Biochemist: An aspartate stands out among leucines and phenylalanines at this site on dihydrofolate reductase from Halobacteria. We start from these sequences.

Target: MNNINSNDRSPTDGSERTHNQTTDHDVDIDIDIVLIAAVAANDIIGRDGEMPWHIPADLQQFKRRTMGHPVILGRRTYEAIIGALGEPFPGRTSIVLSSQSRDVPADVILVHSITSAIREASKNARERGVGTVYVAGGGGVYEQFLPLADRLRLTELHDEYEGDTKFPSWDDTVWQETTREKNETFDFVTYERTP

Minibinder, 79 residues: EDEDEDEGEGGGEELSPNEIVQIAYALYDAVDDSKSKEEAKRLLRRAKRRTRPYSARSRRKIRRAMRSIFRLFYGDDDN

A model of the two together, with the target as the first chain:
């Protein structure tokens, strides 16, 4: 055994013994950052029209995937939800990224930086016993978190729609499609960052 | 239920398509969690009142989302 290799993070059964571990190691453990979004064929986030979503499967999928997890939201997106319902997504912890202070319910976490968002979401995920943090927009939040993300879980709509905000583009040599569930007017697609 | 859909525009806040989508996800959750058709109707009426500060266009989109979601759970009979 040796004391000089400090990368013994339980996943590898190395009997390697570290004599000096920093707290940075504990902050980083095992959180996948996953962007979840509905994206048109022309990259518009969301769908303009009579009914933004006439896809029951997408509504169900969003709830099923995010239930029980922390969800990072931009301030405008959070306020839109509150404005309509008076309460945040039930069963999930909203991590709201905003440069401004505001009163939030006890079960909502307000943060002012990407670093704080990840730290608080990771803490919340560990408290809940889950390993995934979802990022649910808006467009600026997707752009900021894409470089840090481990997976993209997209509902790819087959049609183009009008809109003013696009999902950020990504490097196809870094991101690879790993699953695609085909449907008549949309696909559920997962992309993962390649090692 | 379906009264002043196009009442004056007044300059309320306009929501982006992504914000409308997120509201639809939240409405879906709320209706799915309702214990009855009557609870779902009460929830949606309350949401209509809450969204009055939004622009008429945004409110119209939200109301259409509400009707679609309600129909998903309780069928086409929207009398």
């Amino acid at each position: 055994m040796n004391n000089i290799n400090s990368n013994d993070r339980s996943p590898t059964d190395g009997s390697e013994r570290t004599h000096n571990q920093t707290t940075d190691h504990d902050v980083d453990i095992d959180i996948d950052i996953v962007l979840i979004a509905a994206v048109a064929a022309n990259d518009i986030i969301g769908r303009d029209g009579e009914m933004p979503w006439h896809i029951p499967a997408d509504l169900q999928q969003f709830k099923r995937r995010t239930m029980g997890h922390p969800v990072i939201l931009g301030r405008r997106t959070y306020e839109a939800i509150i404005g309509a319902l008076g309460e945040p997504f039930p069963g999930r912890t909203s991590i709201v990224l905003s440069s401004q202070s505001r009163d939030v319910p006890a079960d909502v976490i307000l943060v002012h930086s990407i670093t704080s968002a990840i730290r608080e979401a990771s803490k919340n995920a560990r408290e809940r016993g889950v390993g995934t943090v979802y990022v649910a927009g808006g467009g600026g939040v997707y752009e900021q978190f894409l470089p840090l993300a481990d997976r993209l879980r997209l509902t790819e709509l087959h049609d183009e729609y009008e809109g003013d905000t696009k999902f950020p583009s990504w490097d196809d040599t870094v991101w690879q499609e790993t699953t695609r569930e085909k449907n008549e007017t949309f696909d559920f697609v997962t992309y993962e960052r390649t090692p | 239920e379906d009264e002043d859909e196009d009442e004056g525009e007044g300059g309320g806040e306009e929501l982006s398509p992504n914000e409308i989508v997120q509201i639809a996800y939240a409405l879906y959750d709320a209706v799915d969690d309702s214990k009855s058709k009557e609870e779902a109707k009460r929830l949606l009426r309350r949401a209509k009142r809450r969204t009055r500060p939004y622009s008429a266009r945004s409110r119209r989109k939200i109301r259409r989302a509400m009707r679609s979601i309600f129909r998903l759970f309780y069928g086409d009979d929207d009398n």

How do they meet?

Structural biologist: The binder's first helix lies across the site, with its Tyr25 against that aspartate, the target's Asp58. Its second and third helices add contacts at the edges. All structures and outcomes here are a model's predictions, plausible but unmeasured. Each mutant of the binder is compared with the parent sequence, meaning the best design so far.

Biochemist: Tighter or looser binding after S16A and Y25Q?

Structural biologist: Far looser, by prediction, with no reliable pose. Binder Ser16, in a loop, only grazes target Arg76. Tyr25 hydrogen-bonds to Asp58 and rests against the target's Leu59, Phe62 and Phe89. Glutamine lacks a ring for that greasy surface, a likely cost, though the two mutations can't be separated.

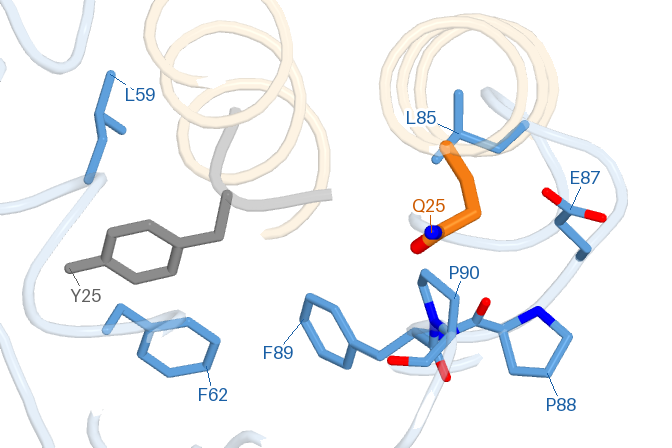
Y25Q overlaid on the parent's pose near target Leu59, Phe62 and Phe89, with the old side chain gray, the new one orange and target residues blue. Throughout, dashed lines are the polar contacts of just the one model drawn; a bond that most other predictions lack is treated as absent in the text.

Biochemist: With S36D, would the complex be more or less stable?

Structural biologist: More stable in the model, so this becomes the parent sequence. Neither serine nor aspartate at this loop position touches the target consistently. Elsewhere, binder Glu14 approaches the like-charged target Asp48, and binder Asn18 leaves target Ile45. None of that explains the gain.

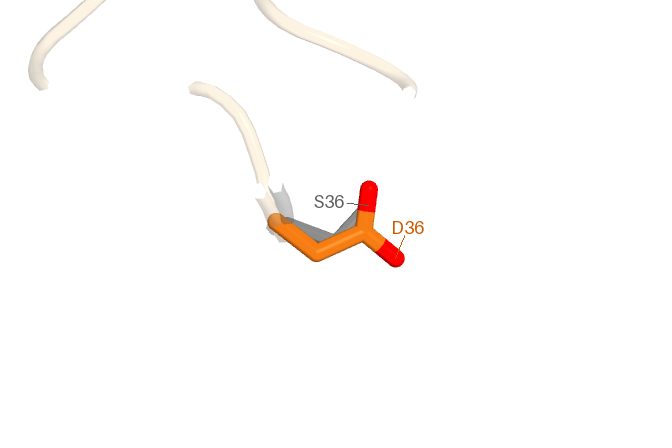
S36D, with no target residue near enough to draw.

Biochemist: Does E13I improve binding?

Structural biologist: No, predicted binding is far worse, and the binder has no dependable placement. Its loop residue Glu13 makes no lasting contact in the parent, although it forms a salt bridge with target Arg76 in the starting design. Isoleucine may forfeit a loose electrostatic attraction, but the contacts don't account for so large a drop.

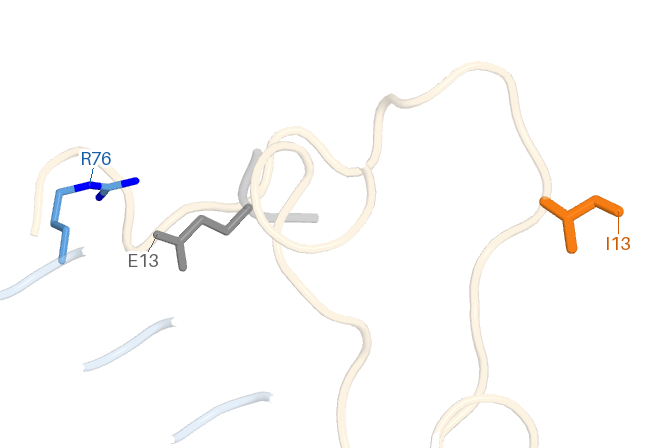
E13I overlaid on the parent's pose, beside target Arg76.

Biochemist: Against the parent sequence, has binding improved with L27E and R64A?

Structural biologist: No, computed binding has declined sharply, leaving the pose uncertain. Leu27, on the first helix, lies against target Leu85, and Arg64, on the third, hydrogen-bonds to the backbone of target Gly49. Glutamate brings charge to a hydrophobic contact, while alanine's side chain can't hydrogen-bond. Either could be responsible.

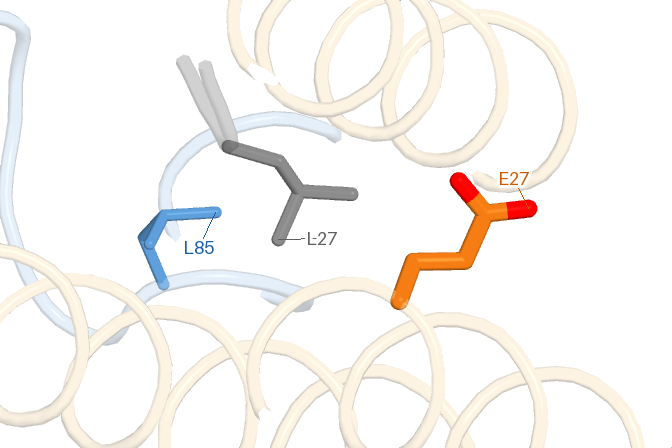
L27E overlaid on the parent's pose, beside target Leu85.

Biochemist: Explain what E19I does to binding.

Structural biologist: It is expected to impair it. Glu19, early in the first helix, touches target Ala80 and forms a salt bridge with target Arg76. Isoleucine still rests on the arginine but loses the charge pairing and the alanine. A new contact between binder Ala30 and target Leu85 apparently can't compensate.

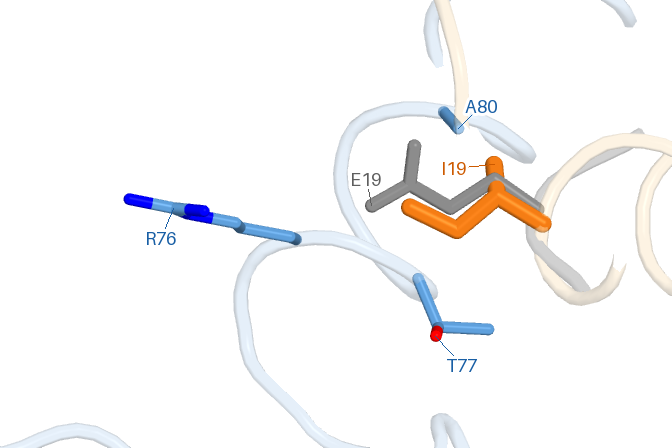
E19I with target Arg76, Thr77 and Ala80.

Biochemist: Should the Y28T mutant bind worse than the parent?

Structural biologist: Yes, much worse, according to the prediction. Tyr28, on the first helix, spans the target's Leu59, Gln60 and Lys63, whereas threonine reaches only Leu59. Binder Asp29 also leaves target Pro90, and binder Arg50 leaves target Ala84. Threonine probably offers too little nonpolar surface, with its hydroxyl close to the leucine.

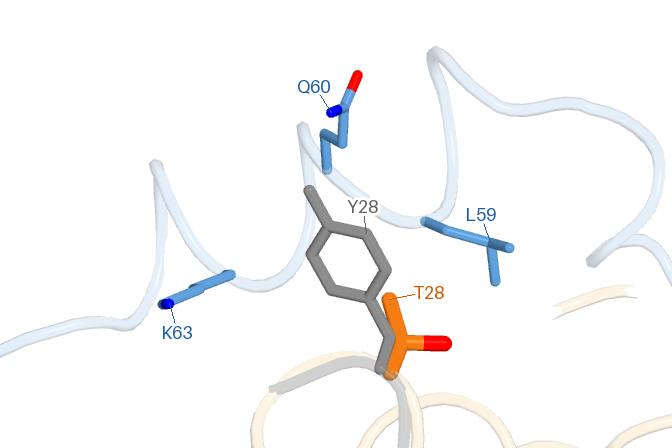
Y28T with target Leu59, Gln60 and Lys63.

Biochemist: Tighter or looser with Q22M and Y28F?

Structural biologist: Tighter, the model says, and both carry forward. On the first helix, Gln22 touches target Thr77 and Ile81 and hydrogen-bonds to the backbone of target Ala136. Methionine gives up that bond but nestles against the same residues, plausibly suiting a largely nonpolar pocket. Phe28 keeps Leu59 and Gln60 without tyrosine's hydroxyl, though it drops Lys63 in this prediction. Neither mutation can take sole credit.

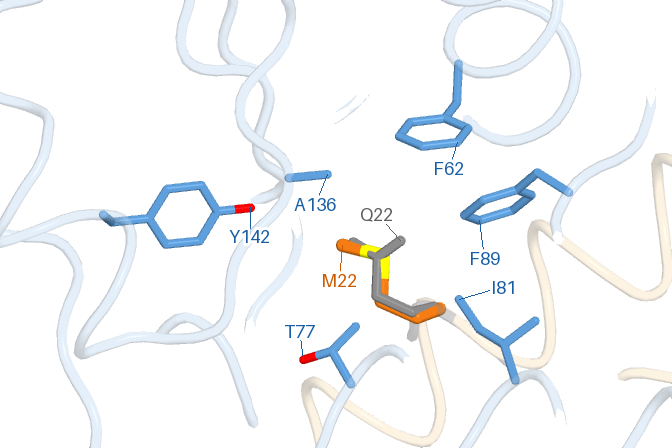
Q22M among target Phe62, Thr77, Ile81 and Ala136.

Biochemist: If R50K went in, would the complex be more or less stable?

Structural biologist: Less stable, as modelled. Arg50, on the second helix, lies over target Ala84 and Gly86, and lysine retains only Gly86. Binder Asn18 gains a backbone hydrogen bond to target Ile45, seemingly too little to help. Since the charge is unchanged, arginine's reach and flat guanidinium group may be what counts.

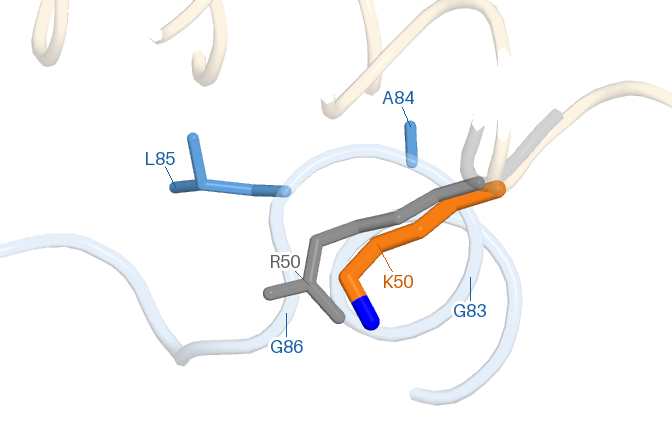
R50K beside target Gly83, Ala84, Leu85 and Gly86.

Biochemist: Do A24V and R50H together improve binding?

Structural biologist: No, they make predicted binding worse. Ala24, on the first helix, just brushes target Leu59, while valine meets target Trp53. His50 keeps Ala84 but misses Gly86, and binder Pro17 loses target Gly46 and Arg47. Histidine, like lysine, covers only part of arginine's footprint, although the bulkier valine might also nudge the helix.

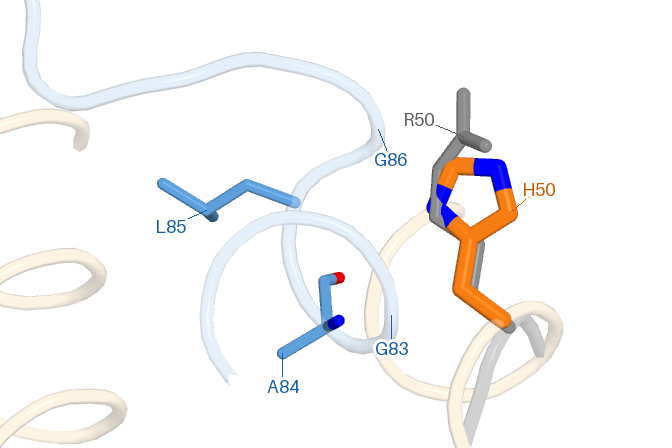
R50H beside target Gly83, Ala84, Leu85 and Gly86.

Biochemist: Compared with the parent sequence, has binding improved with I23E and F28I?

Structural biologist: No, it is predicted to fall steeply, and no trustworthy pose emerges. Ile23, on the first helix, covers target Ala80 and Ala84, whose methyl groups offer a carboxylate no partner. Isoleucine at 28 stays hydrophobic but is shorter than the ring touching Leu59 and Gln60. I suspect the glutamate, but this pair can't establish that.

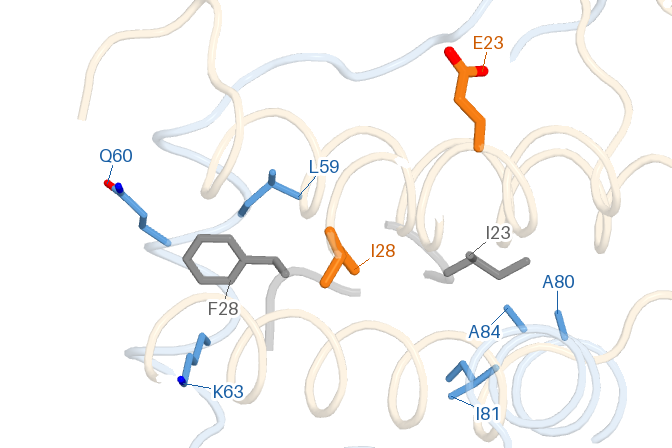
I23E and F28I overlaid on the parent's pose, with target Leu59, Gln60, Ala80 and Ala84.

Biochemist: What do I23Y and Y25W do to binding?

Structural biologist: They impair it severely in the model. Tyr23 keeps Ala84 and hydrogen-bonds to the backbone of target Gly83, but leaves Ala80. Trp25 still hydrogen-bonds to Asp58 and touches Leu59 and Phe62, yet trades target Phe89 for Ala37. Binder Glu19 and Thr51 also lose target Ala80 and Ala84, respectively. The larger rings may unseat the helix, though their shares of the loss are unknown.

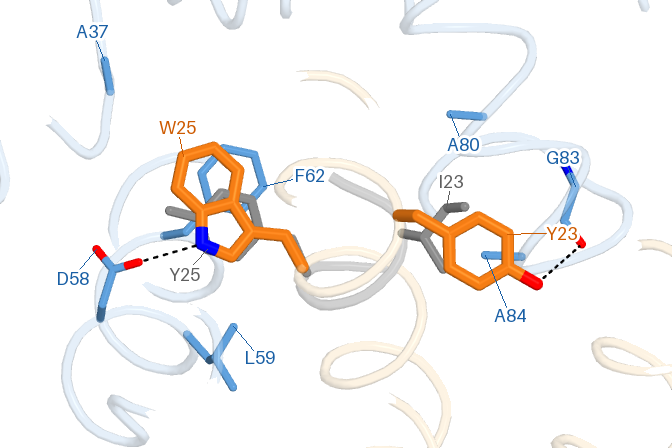
I23Y and Y25W with target Ala37, Asp58, Leu59, Phe62, Gly83 and Ala84.

Biochemist: Should the Y25K mutant bind worse than the parent?

Structural biologist: Yes, worse binding is expected. Lysine replaces the hydrogen bond to Asp58 with a salt bridge, and its chain still meets the target's Leu59, Phe62 and Phe89. That looks reasonable, but burying a charge costs hydration, and a flexible chain probably fills this space less well than tyrosine's ring.

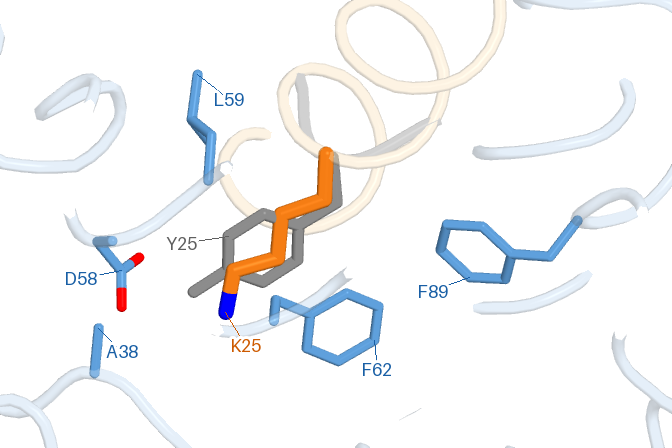
Y25K among target Asp58, Leu59, Phe62 and Phe89.

Biochemist: Tighter or looser after D29W?

Structural biologist: Much looser, going by the prediction. Asp29, on the first helix, forms salt bridges with target Lys63 and Arg92. Tryptophan touches both, plus target Met67 and Pro90, but can't balance their charge. Binder Tyr25 also loses its close fit against Asp58. Charge pairing seems to be worth more here than extra surface.

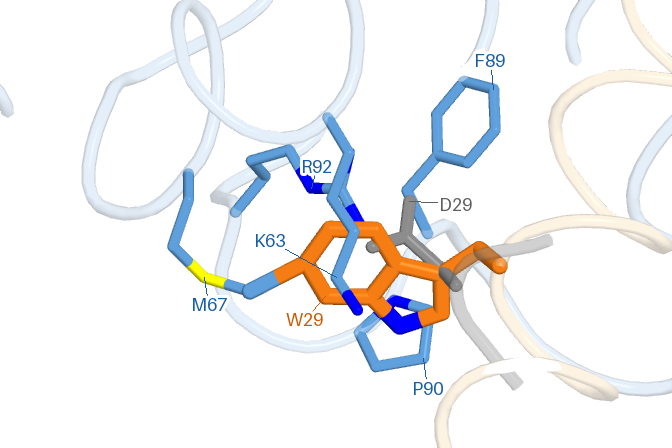
D29W with target Lys63, Met67, Pro90 and Arg92.

Biochemist: Would F28E leave the complex more or less stable?

Structural biologist: Far less stable, as computed. Glutamate keeps Leu59, loses Gln60 and makes no salt bridge with the nearby target Lys63. Binder Lys61 also parts from target Gly49. As with threonine, a polar side chain seems a poor cover for the leucine.

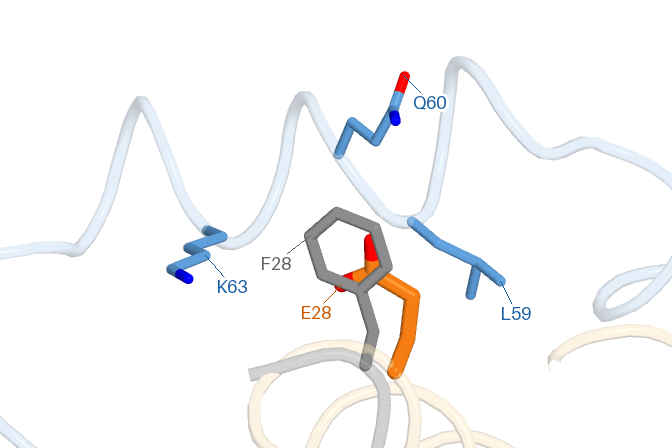
F28E with target Leu59, Gln60 and Lys63.

Biochemist: Does V21D improve binding?

Structural biologist: Yes, by prediction, and it joins the parent sequence. Val21, on the first helix, leans on target Trp53, whereas aspartate forms a salt bridge with Arg47 in a target loop. This position can evidently accommodate a charge, and the new pairing plausibly outweighs a small hydrophobic contact.

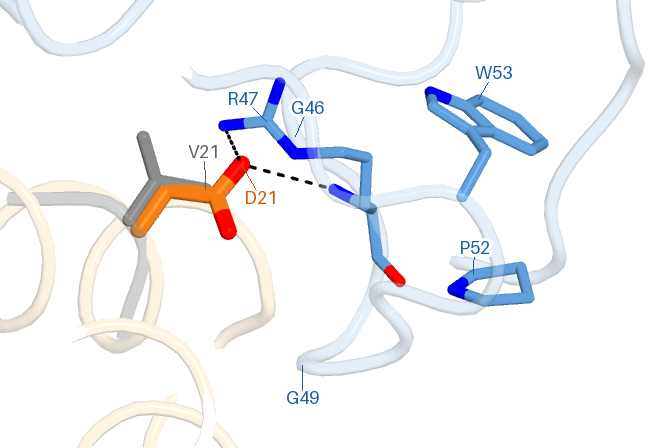
V21D near target Gly46, Arg47 and Trp53.

Biochemist: Relative to that parent, has binding improved with D21Y and M22F?

Structural biologist: No, modelled binding is on a par, so the parent stays. Tyr21 gives up the Arg47 salt bridge, but hydrogen-bonds to target Asp58 and meets target Ala38, Gly46 and Pro52. Phe22 keeps methionine's target neighbors, which in this parent are Phe62, Thr77, Ile81 and Ala136, and adds Phe89. Gains and losses may cancel.

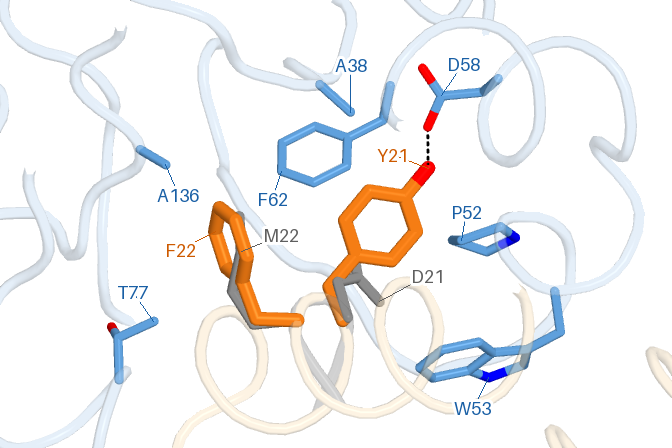
D21Y and M22F with target Ala38, Pro52, Asp58, Phe62, Thr77 and Ala136.

Biochemist: Explain what M22F with F28V does to binding.

Structural biologist: It leaves predicted binding about unchanged, and neither mutation is kept. Phe22 touches the same residues as methionine. Val28 keeps Leu59 but loses Gln60 and Lys63, both of which Phe28 reaches in this parent. Binder Asp21 exchanges its salt bridge for contact with target His54, while binder Ala26 and Leu27 settle against target Leu85, perhaps compensating. Valine resembles threonine in shape, so polarity may matter more than size at 28, although the background differs too.

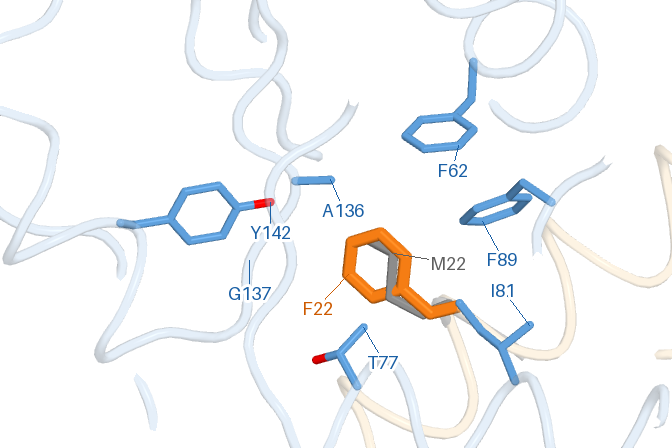
M22F among target Phe62, Thr77, Ile81 and Ala136.

Biochemist: Which design comes out best overall?

Structural biologist: The one carrying V21D, Q22M, Y28F and S36D. It is predicted to bind far better than the starting design, with a confidently modelled interface.

Final binder: EDEDEDEGEGGGEELSPNEIDMIAYALFDAVDDSKDKEEAKRLLRRAKRRTRPYSARSRRKIRRAMRSIFRLFYGDDDN

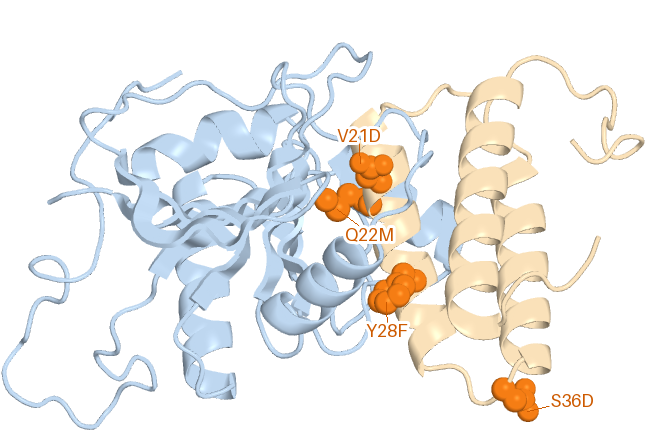
The whole final complex, with the target pale blue, the binder pale orange and side chains that differ from the start as orange spheres.

Biochemist: So what does this target want from a binder?

Structural biologist: The predictions favor a first helix with a hydrophobic center and acidic flanks. Binder position 25 prefers tyrosine, which both hydrogen-bonds to target Asp58 and fits against Leu59, Phe62 and Phe89. Position 22 takes methionine or phenylalanine in the pocket by target Ile81. Position 28 wants nonpolar cover for target Leu59, with phenylalanine in the best design and valine tolerated alongside Phe22. Ile23 and Leu27 look worth keeping against the target's Ala80, Ala84 and Leu85, though they change only in paired mutations.

Around that center, the model favors binder Glu19 facing target Arg76, Asp21 facing Arg47, and Asp29 facing Lys63 and Arg92. It also prefers arginine at binder position 50, by target Gly86, and the loop acids Glu13 and Asp36, for less clear reasons.

It disfavors hydrophobic replacements for Glu13, Glu19 or Asp29, lysine at 25, threonine or glutamate at 28, and enlarging 23 and 25 together. A new salt bridge or a broader contact doesn't by itself improve predicted binding when it displaces a better-matched side chain.